Designing a minibinder against RuvC

The target is the crossover junction endodeoxyribonuclease RuvC from Bdellovibrionales.

Target sequence: MIKILGIDPGSQVTGFGLLSLHSGRVQVMTYGIIQLKKESENFNERIHLLAQNLDILFSKYQPQIVSIEKIFLGKNPDSAFKLGHARGVCIQKAMENKAQVFEYSTREVKKGITGSGGADKHQVNEVLKHLLGLKTINYLDASDALALAFYHTSRVEINKKWQEMV

Starting binder: MELEELFKELEKAIKDKDSKKIQELVAKLKQKIVEIAKKNKNKKELFKFLEKFLEKAFKKTKLDPDNKDDVLLFIVHLKFIIQQLKN

The predicted pose of the binder on its target:
């Protein structure tokens, strides 16, 4: 059984989604958000809270794989740096817990799930909930995290399926 | 014909790069999915999504047997969706 943790990092809100893959079957184990801004206005405290919440997730579920979004630099340097700090914490906790880290672009995840790299978040959410057997996915950050986990799951199954056909 | 048998035939047709057989088997899969949805009214929304998924896969992007990623991604996603139909 392989456990894949998708993480959508953020200094105000961080999304997570955990999938298990066993004998070609995908199941949602948990998903949600970590509301860091709601707990503290201090950026350094939010980074610490993020690390503490990740410690809980890794201790409880022990995922072997972390799927995380590649960095995209937007127009706001301050937001990019804060995102980088949050992302750095996520990677550090993955490595500390001996998980492999895989990075994927937004475009490749959208294309892999919907067939279009230009799909919007609602289109991705609609396809993803059907692939995972969920009625709804309530939080966009959690949906993005589940999308990252699912995309990696699909890559694992693609590799296995191709080897079976050879 | 059962879904498992249709899947095995589709996988073989993809390996053999038989585009005509792939199209025939996709049509049979659509018919079989309709039959399953009629027996499982709780899955009606999932059936409508799967029908649209198959139409988009074959209308916008013709399955190219030489594009391994497109073909295998389609098979993997179709298997996941059908897994949800059987639950």
């Amino acid at each position: 059984m392989i456990k894949i943790l998708g993480i959508d990092p953020g200094s105000q809100v961080t999304g997570f989604g955990l999938l298990s893959l066993h004998s070609g079957r995908v199941q949602v184990m948990t998903y949600g958000i970590i509301q860091l801004k709601k707990e503290s206005e201090n950026f350094n405290e939010r980074i610490h809270l993020l690390a503490q919440n990740l410690d809980i997730l890794f201790s409880k579920y022990q995922p072997q794989i972390v799927s995380i979004e590649k960095i995209f630099l937007g127009k706001n340097p301050d937001s990019a740096f804060k995102l980088g700090h949050a992302r750095g914490v996520c990677i550090q906790k993955a490595m500390e817990n001996k998980a492999q880290v895989f990075e994927y672009s937004t475009r490749e995840v959208k294309k892999g799930i919907t067939g279009s790299g230009g799909a919007d978040k609602h289109q991705v959410n609609e396809v993803l909930k059907h692939l995972l057997g969920l009625k709804t996915i309530n939080y966009l950050d959690a949906s993005d995290a589940l999308a990252l986990a699912f995309y990696h799951t699909s890559r694992v199954e693609i590799n296995k399926k191709w080897q079976e056909m050879v | 014909m059962e879904l498992e048998e249709l899947f095995k035939e589709l996988e073989k047709a993809i390996k053999d790069k038989d585009s005509k057989k792939i199209q025939e088997l996709v049509a049979k899969l659509k018919q079989k999915i309709v039959e399953i949805a009629k027996k499982n009214k709780n899955k009606k929304e999932l059936f409508k999504f799967l029908e649209k998924f198959l139409e988009k896969a074959f209308k916008k992007t013709k399955l190219d047997p030489d594009n391994k990623d497109d073909v295998l991604l389609f098979i993997v996603h179709l298997k996941f969706i059908i897994q949800q139909l059987k639950n």

All structures and binding effects here are predictions from computer models, not measurements.

Round 1. Q: Are the binder mutations K62Q, in a loop, and L73M and F74M, in helix 4, likely to strengthen binding?
A: Yes, likely, and all three are kept. The starting binder has no reliable modelled placement, but this one settles with M73 against target G112, Y151, S154 and I158. Q62 and M74 make no lasting contact, so flexible M73 is the plausible contributor, though it is not tested alone.

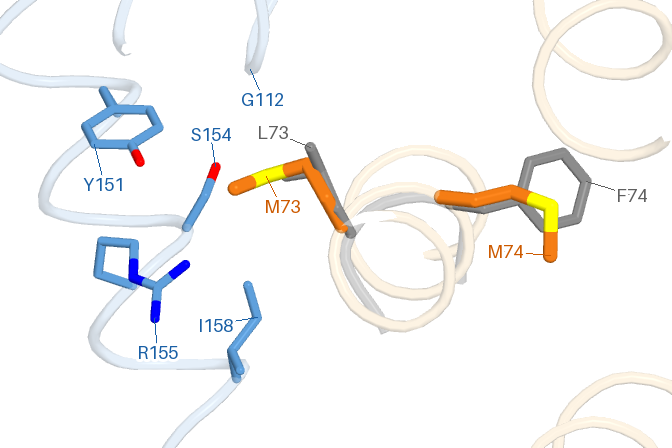
L73M and F74M near target G112, Y151, S154 and I158, with old side chains gray, new ones orange and target residues blue. In every panel, a dashed line is a polar contact in that particular model; the discussion ignores those that don't recur across predictions.

Round 2. Q: Imagine the best design so far with H77F and Q84R in helix 4. How would its affinity compare?
A: Predicted affinity is far lower, and the mutations are dropped. Binder H77 hydrogen-bonds to the backbone of target G112, and Q84 to that of L131 and G133. The variant cannot be placed reliably, perhaps partly because phenylalanine's ring has no hydrogen-bonding group.

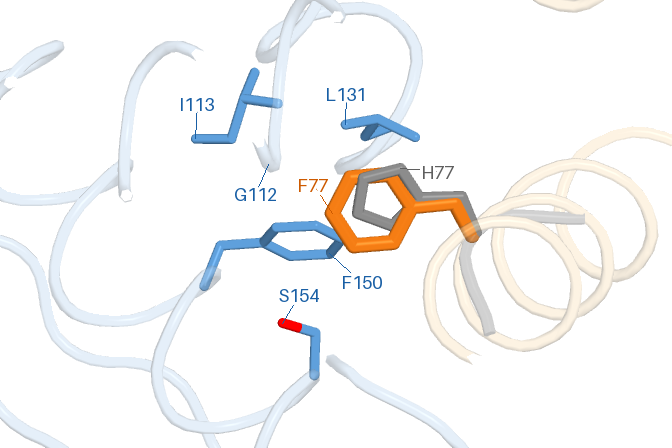
H77F near target G112, I113, L131 and F150.

Round 3. Q: Would one anticipate weaker binding with M73L, H77Q and Q84G, all in helix 4?
A: Yes, much weaker binding is anticipated, so none is kept. The model finds no dependable binding position. Branched leucine returns at 73, glutamine replaces the ring lying against target I113, L131 and F150, and glycine removes the side chain at 84. Any of these could be responsible.

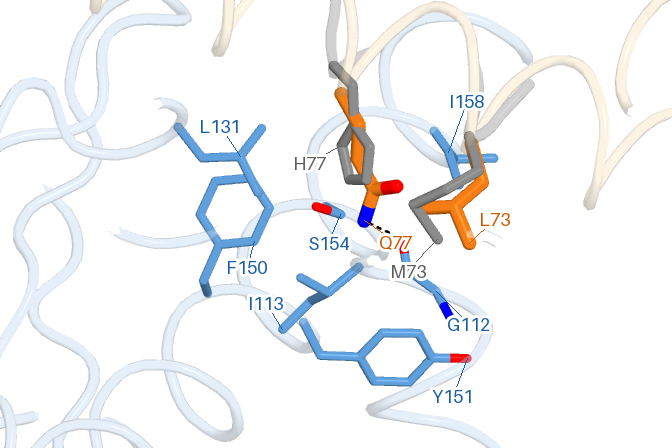
H77Q and M73L near target G112, I113, F150 and Y151.

Round 4. Q: I'm planning E11N in helix 1, F49Y in helix 3 and M73S in helix 4. What happens to binding?
A: Predicted binding falls sharply, and the set is discarded. Binder E11 normally touches target K161 and M165, and F49 rests on V127 and L131. The variant has no clear placement. Serine may be too short to replace M73, and tyrosine's hydroxyl may suit that nonpolar patch poorly.

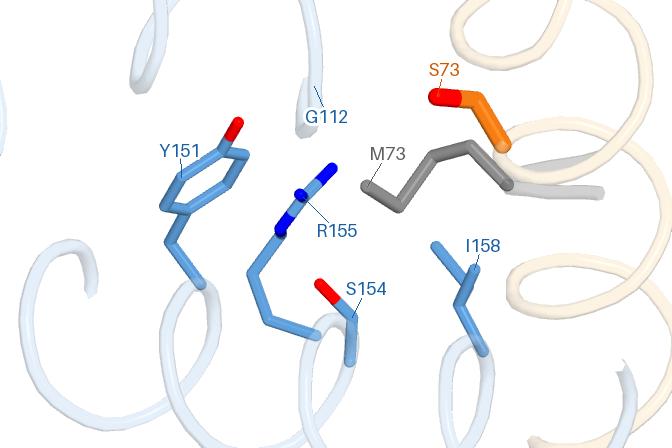
M73S near target G112, Y151, S154 and I158.

Round 5. Q: Summarise the binding consequence of K15P in helix 1 with F80V in helix 4.
A: Predicted binding is essentially unaltered, and the best design so far stands. Binder P15 still touches target M165 but loses lysine's hydrogen bond there and its contact with W162. V80 keeps target F150 and trades V26, T153 and E157 for L131. Binder L72 now reaches M165, so gains may offset losses.

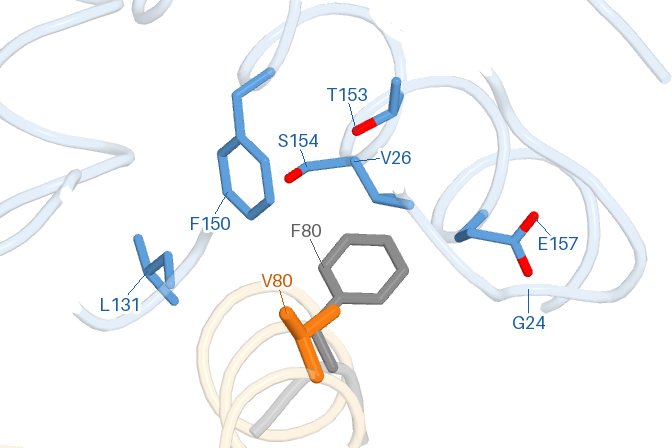
F80V near target V26, L131, F150 and E157.

Round 6. Q: Are E45R and L46M in helix 3, with L72F in helix 4, likely to strengthen binding?
A: No, they probably weaken it, and are dropped. Neither residue at 45 engages the target. Binder M46 only grazes target H130, where leucine sat firmly, while F72 adds target M165 to leucine's I158 and W162. The looser contact with H130 may outweigh that gain.

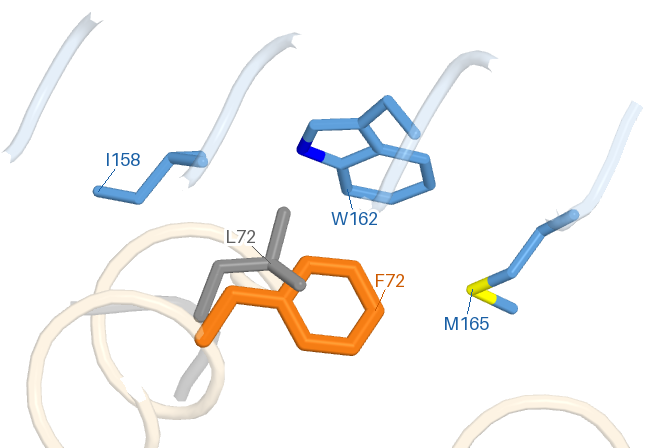
L72F near target I158, W162 and M165.

Round 7. Q: Picture the best design so far with E45Q in helix 3 and L72E and H77Y in helix 4. How would its affinity compare?
A: It is predicted to be far lower, so nothing carries forward. No convincing complex emerges. Binder position 45 had no steady contact to lose, but E72 brings a charge to where leucine met hydrophobic target I158 and W162. Tyrosine may also be too bulky to replace H77 beside target G112.

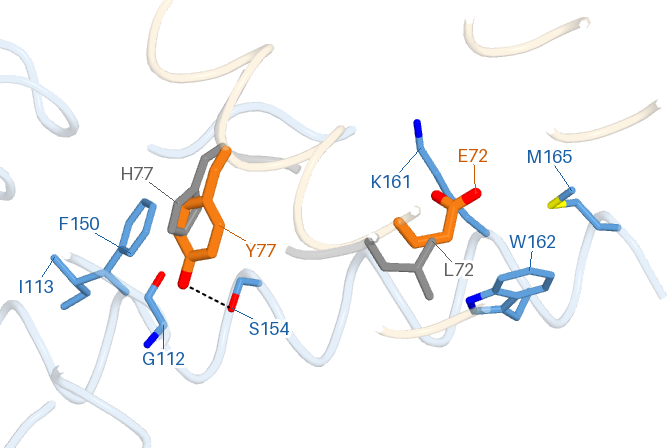
H77Y and L72E near target G112, I113, F150 and W162.

Round 8. Q: Would one anticipate poorer binding from F53Y in helix 3 with V76N and K79D in helix 4?
A: Yes, far poorer binding is anticipated, and these are set aside. Binder F53 only brushes target I113, V76 lies against S154, E157 and I158, and K79 sits near the like-charged K161. Despite removing that charge pairing, the variant loses its defined placement. Asparagine and aspartate both tend to destabilise helices, which may contribute.

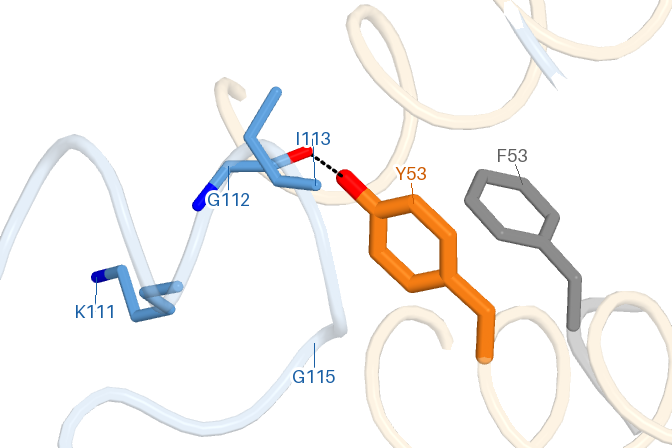
F53Y near target K111, G112, I113 and G115.

Round 9. Q: I'm introducing K12R and K15Y in helix 1 and A57N in helix 3. What happens to binding?
A: Predicted binding increases, and all three carry forward. Unlike lysine, binder R12 reaches target M165, touching it and hydrogen-bonding to its backbone. Y15 gives up lysine's backbone bond but keeps W162 and M165, plausible partners for an aromatic ring. Binder N57 makes no steady contact, though neighbouring K56 gains a bond to target T114's backbone.

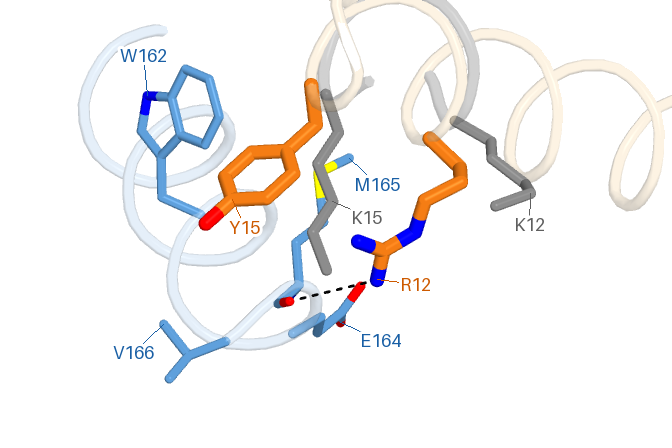
K15Y and K12R near target W162 and M165.

Round 10. Q: What is the binding consequence of H77N with F80Y, both in helix 4?
A: Binding is predicted to be enhanced, and both are kept. Binder N77 gives up histidine's current bond to target S154 and its contact with F150, but hydrogen-bonds to the backbone of G112 and I113. Y80 retains target V26 and F150, adds L131 and bonds to G24's backbone. Binder N57 now bonds to target T114 too. Well-placed polar groups appear to help, though neither mutation is isolated.

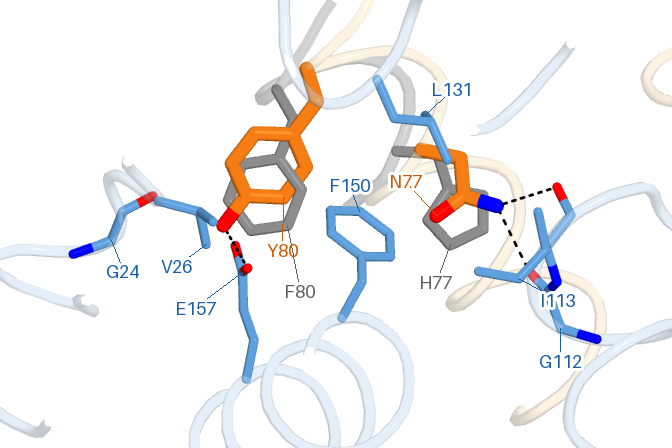
F80Y and H77N near target G24, V26, G112, I113 and F150.

Round 11. Q: Are Y15L in helix 1, K56E in helix 3 and M73V in helix 4 likely to strengthen binding?
A: No, they probably weaken it greatly, and are rejected. The binder's position becomes uncertain. Leucine removes the ring against target W162 and M165, and glutamate cannot donate a hydrogen bond as K56 could to target T114. Valine, like leucine and serine earlier, may lack methionine's reach at 73.

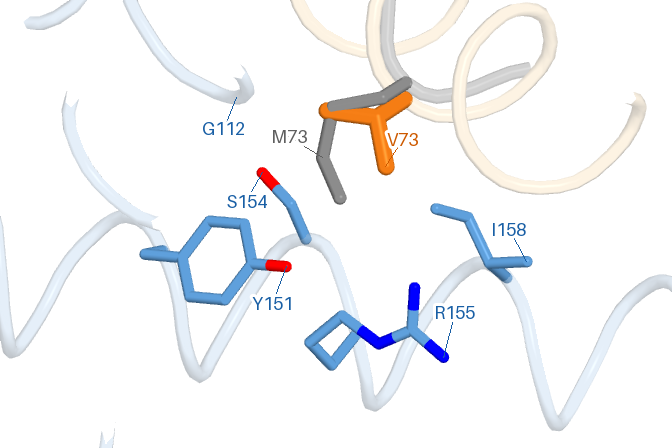
M73V near target G112, Y151, S154 and I158.

Round 12. Q: Suppose the best design so far gains D69E, N77Q and Q84L in helix 4. How would its affinity compare?
A: Modelled affinity is much lower, so none is retained. Binder E69 keeps aspartate's salt bridge with target R155 but loses the hydrogen bond to W162. Q77 bonds to target G112 but no longer I113, while L84 touches G133 as glutamine did. Binder contacts with target H130 and T114 also lapse, suggesting that the longer side chains at 69 and 77 shift the fit.

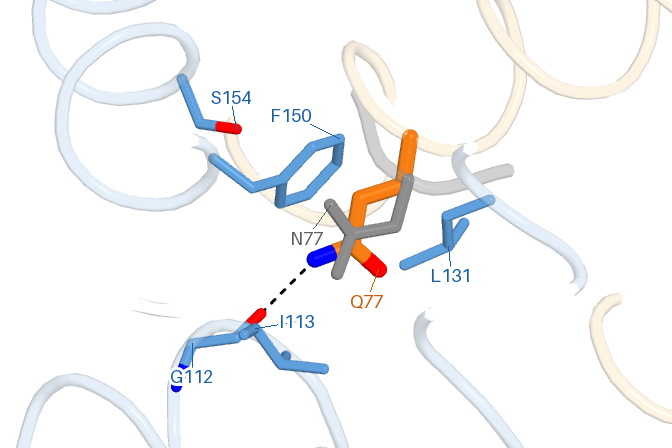
N77Q near target G112, I113, L131 and F150.

Round 13. Q: Would one expect the helix 4 variant L72H, K79E, Q84R to bind less well?
A: Yes, far weaker binding is expected, and it is discarded. Binder H72 gains a hydrogen bond to target K161 but leaves W162. E79 ends the like-charge pairing with K161 without forming a steady contact, and R84 bonds to target L132's backbone. Binder Y15 also loses target M165. The new bonds may not repay the lost hydrophobic contact.

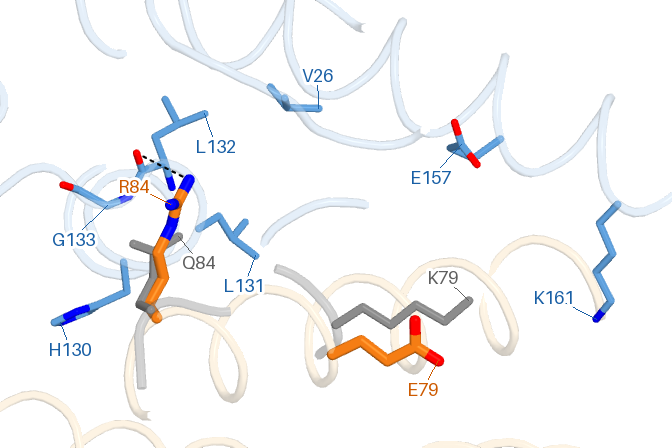
Q84R and K79E near target L132, G133 and K161.

Round 14. Q: I plan to make D70M, V76L and Q84N in helix 4. What happens to binding?
A: Binding is predicted to increase, and the set is kept. Binder N84 adds hydrogen bonds to the backbone of target H130 and L131, and binder I81 and D69 gain contact with target H130 and I158. Yet M70 swaps a salt bridge with target K111 for simple contact, and L76 only skims E157 and I158. The shorter amide at 84 is a plausible, unproven source of the gain.

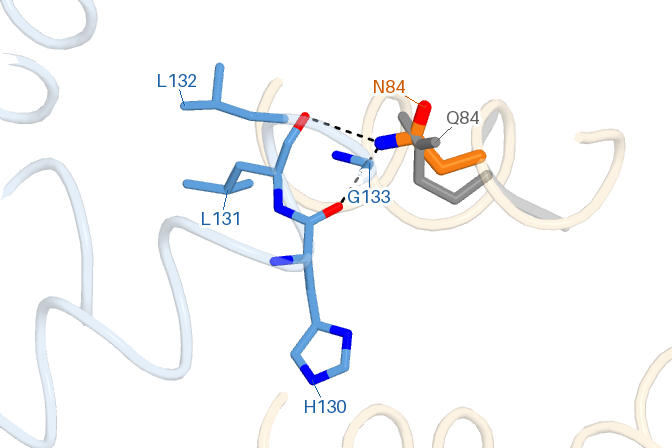
Q84N near target H130, L131, L132 and G133.

Round 15. Q: Summarise the effect on binding of R12K in helix 1 with M74A and Y80F in helix 4.
A: Predicted binding is reduced, and the mutations are dropped. Binder K12 scarcely reaches target M165, and A74 loses the contacts methionine now makes with G112 and G115. Lacking the hydroxyl, F80 cannot bond to target G24, and it also leaves L131. Binder N77 loses its bond to target I113, so several small losses may add up.

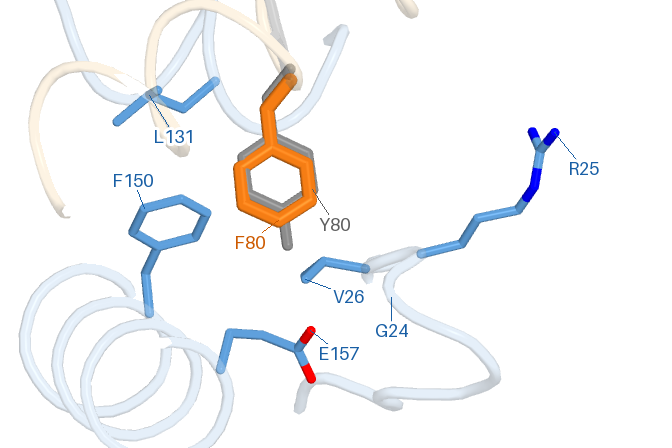
Y80F near target G24, V26, L131 and F150.

The best design overall comes from round 14. It has a confidently modelled interface and is predicted to bind far better than the start.

Final binder: MELEELFKELERAIYDKDSKKIQELVAKLKQKIVEIAKKNKNKKELFKFLEKFLEKNFKKTQLDPDNKDMVLMMILNLKYIIQNLKN

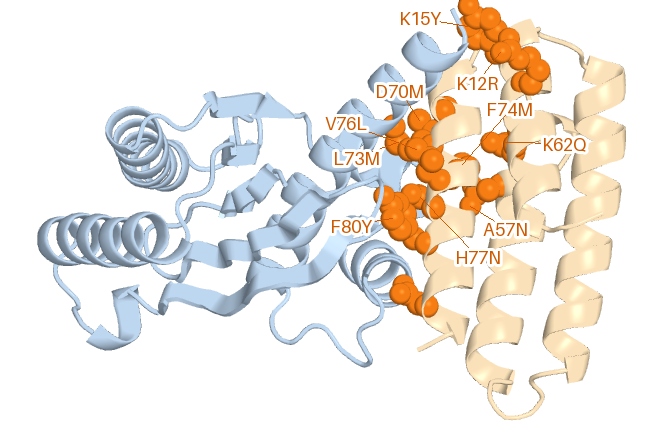
The whole final complex, with the target pale blue, the binder pale orange and side chains that differ from the start as orange spheres.

What does this target want from a binder? Since every round combines mutations, preferences at single positions are inferences. The predictions favor an interface carried by helix 4, with long, flexible methionine at 73 against target G112, Y151, S154 and I158. They favor short amides at 77 and 84 that bond to the target backbone at G112/I113 and H130/L131, and tyrosine at 80, whose ring meets V26 and F150 while its hydroxyl reaches G24. Aspartate at 69 suits target R155 and W162.

Around this core, the predictions favor covering target I158, W162 and M165 with binder L72, Y15 and R12. Binder L46 and F49 supply hydrophobic contact around target H130, while binder N57 and M74 engage target T114 and G115.

They disfavor designs with shorter or branched residues at 73, phenylalanine, tyrosine or glutamine at 77, polar residues at 72, or arginine, glycine or leucine at 84. Acidic residues at 79 also appear only in much weaker predicted binders, despite the nearby target K161.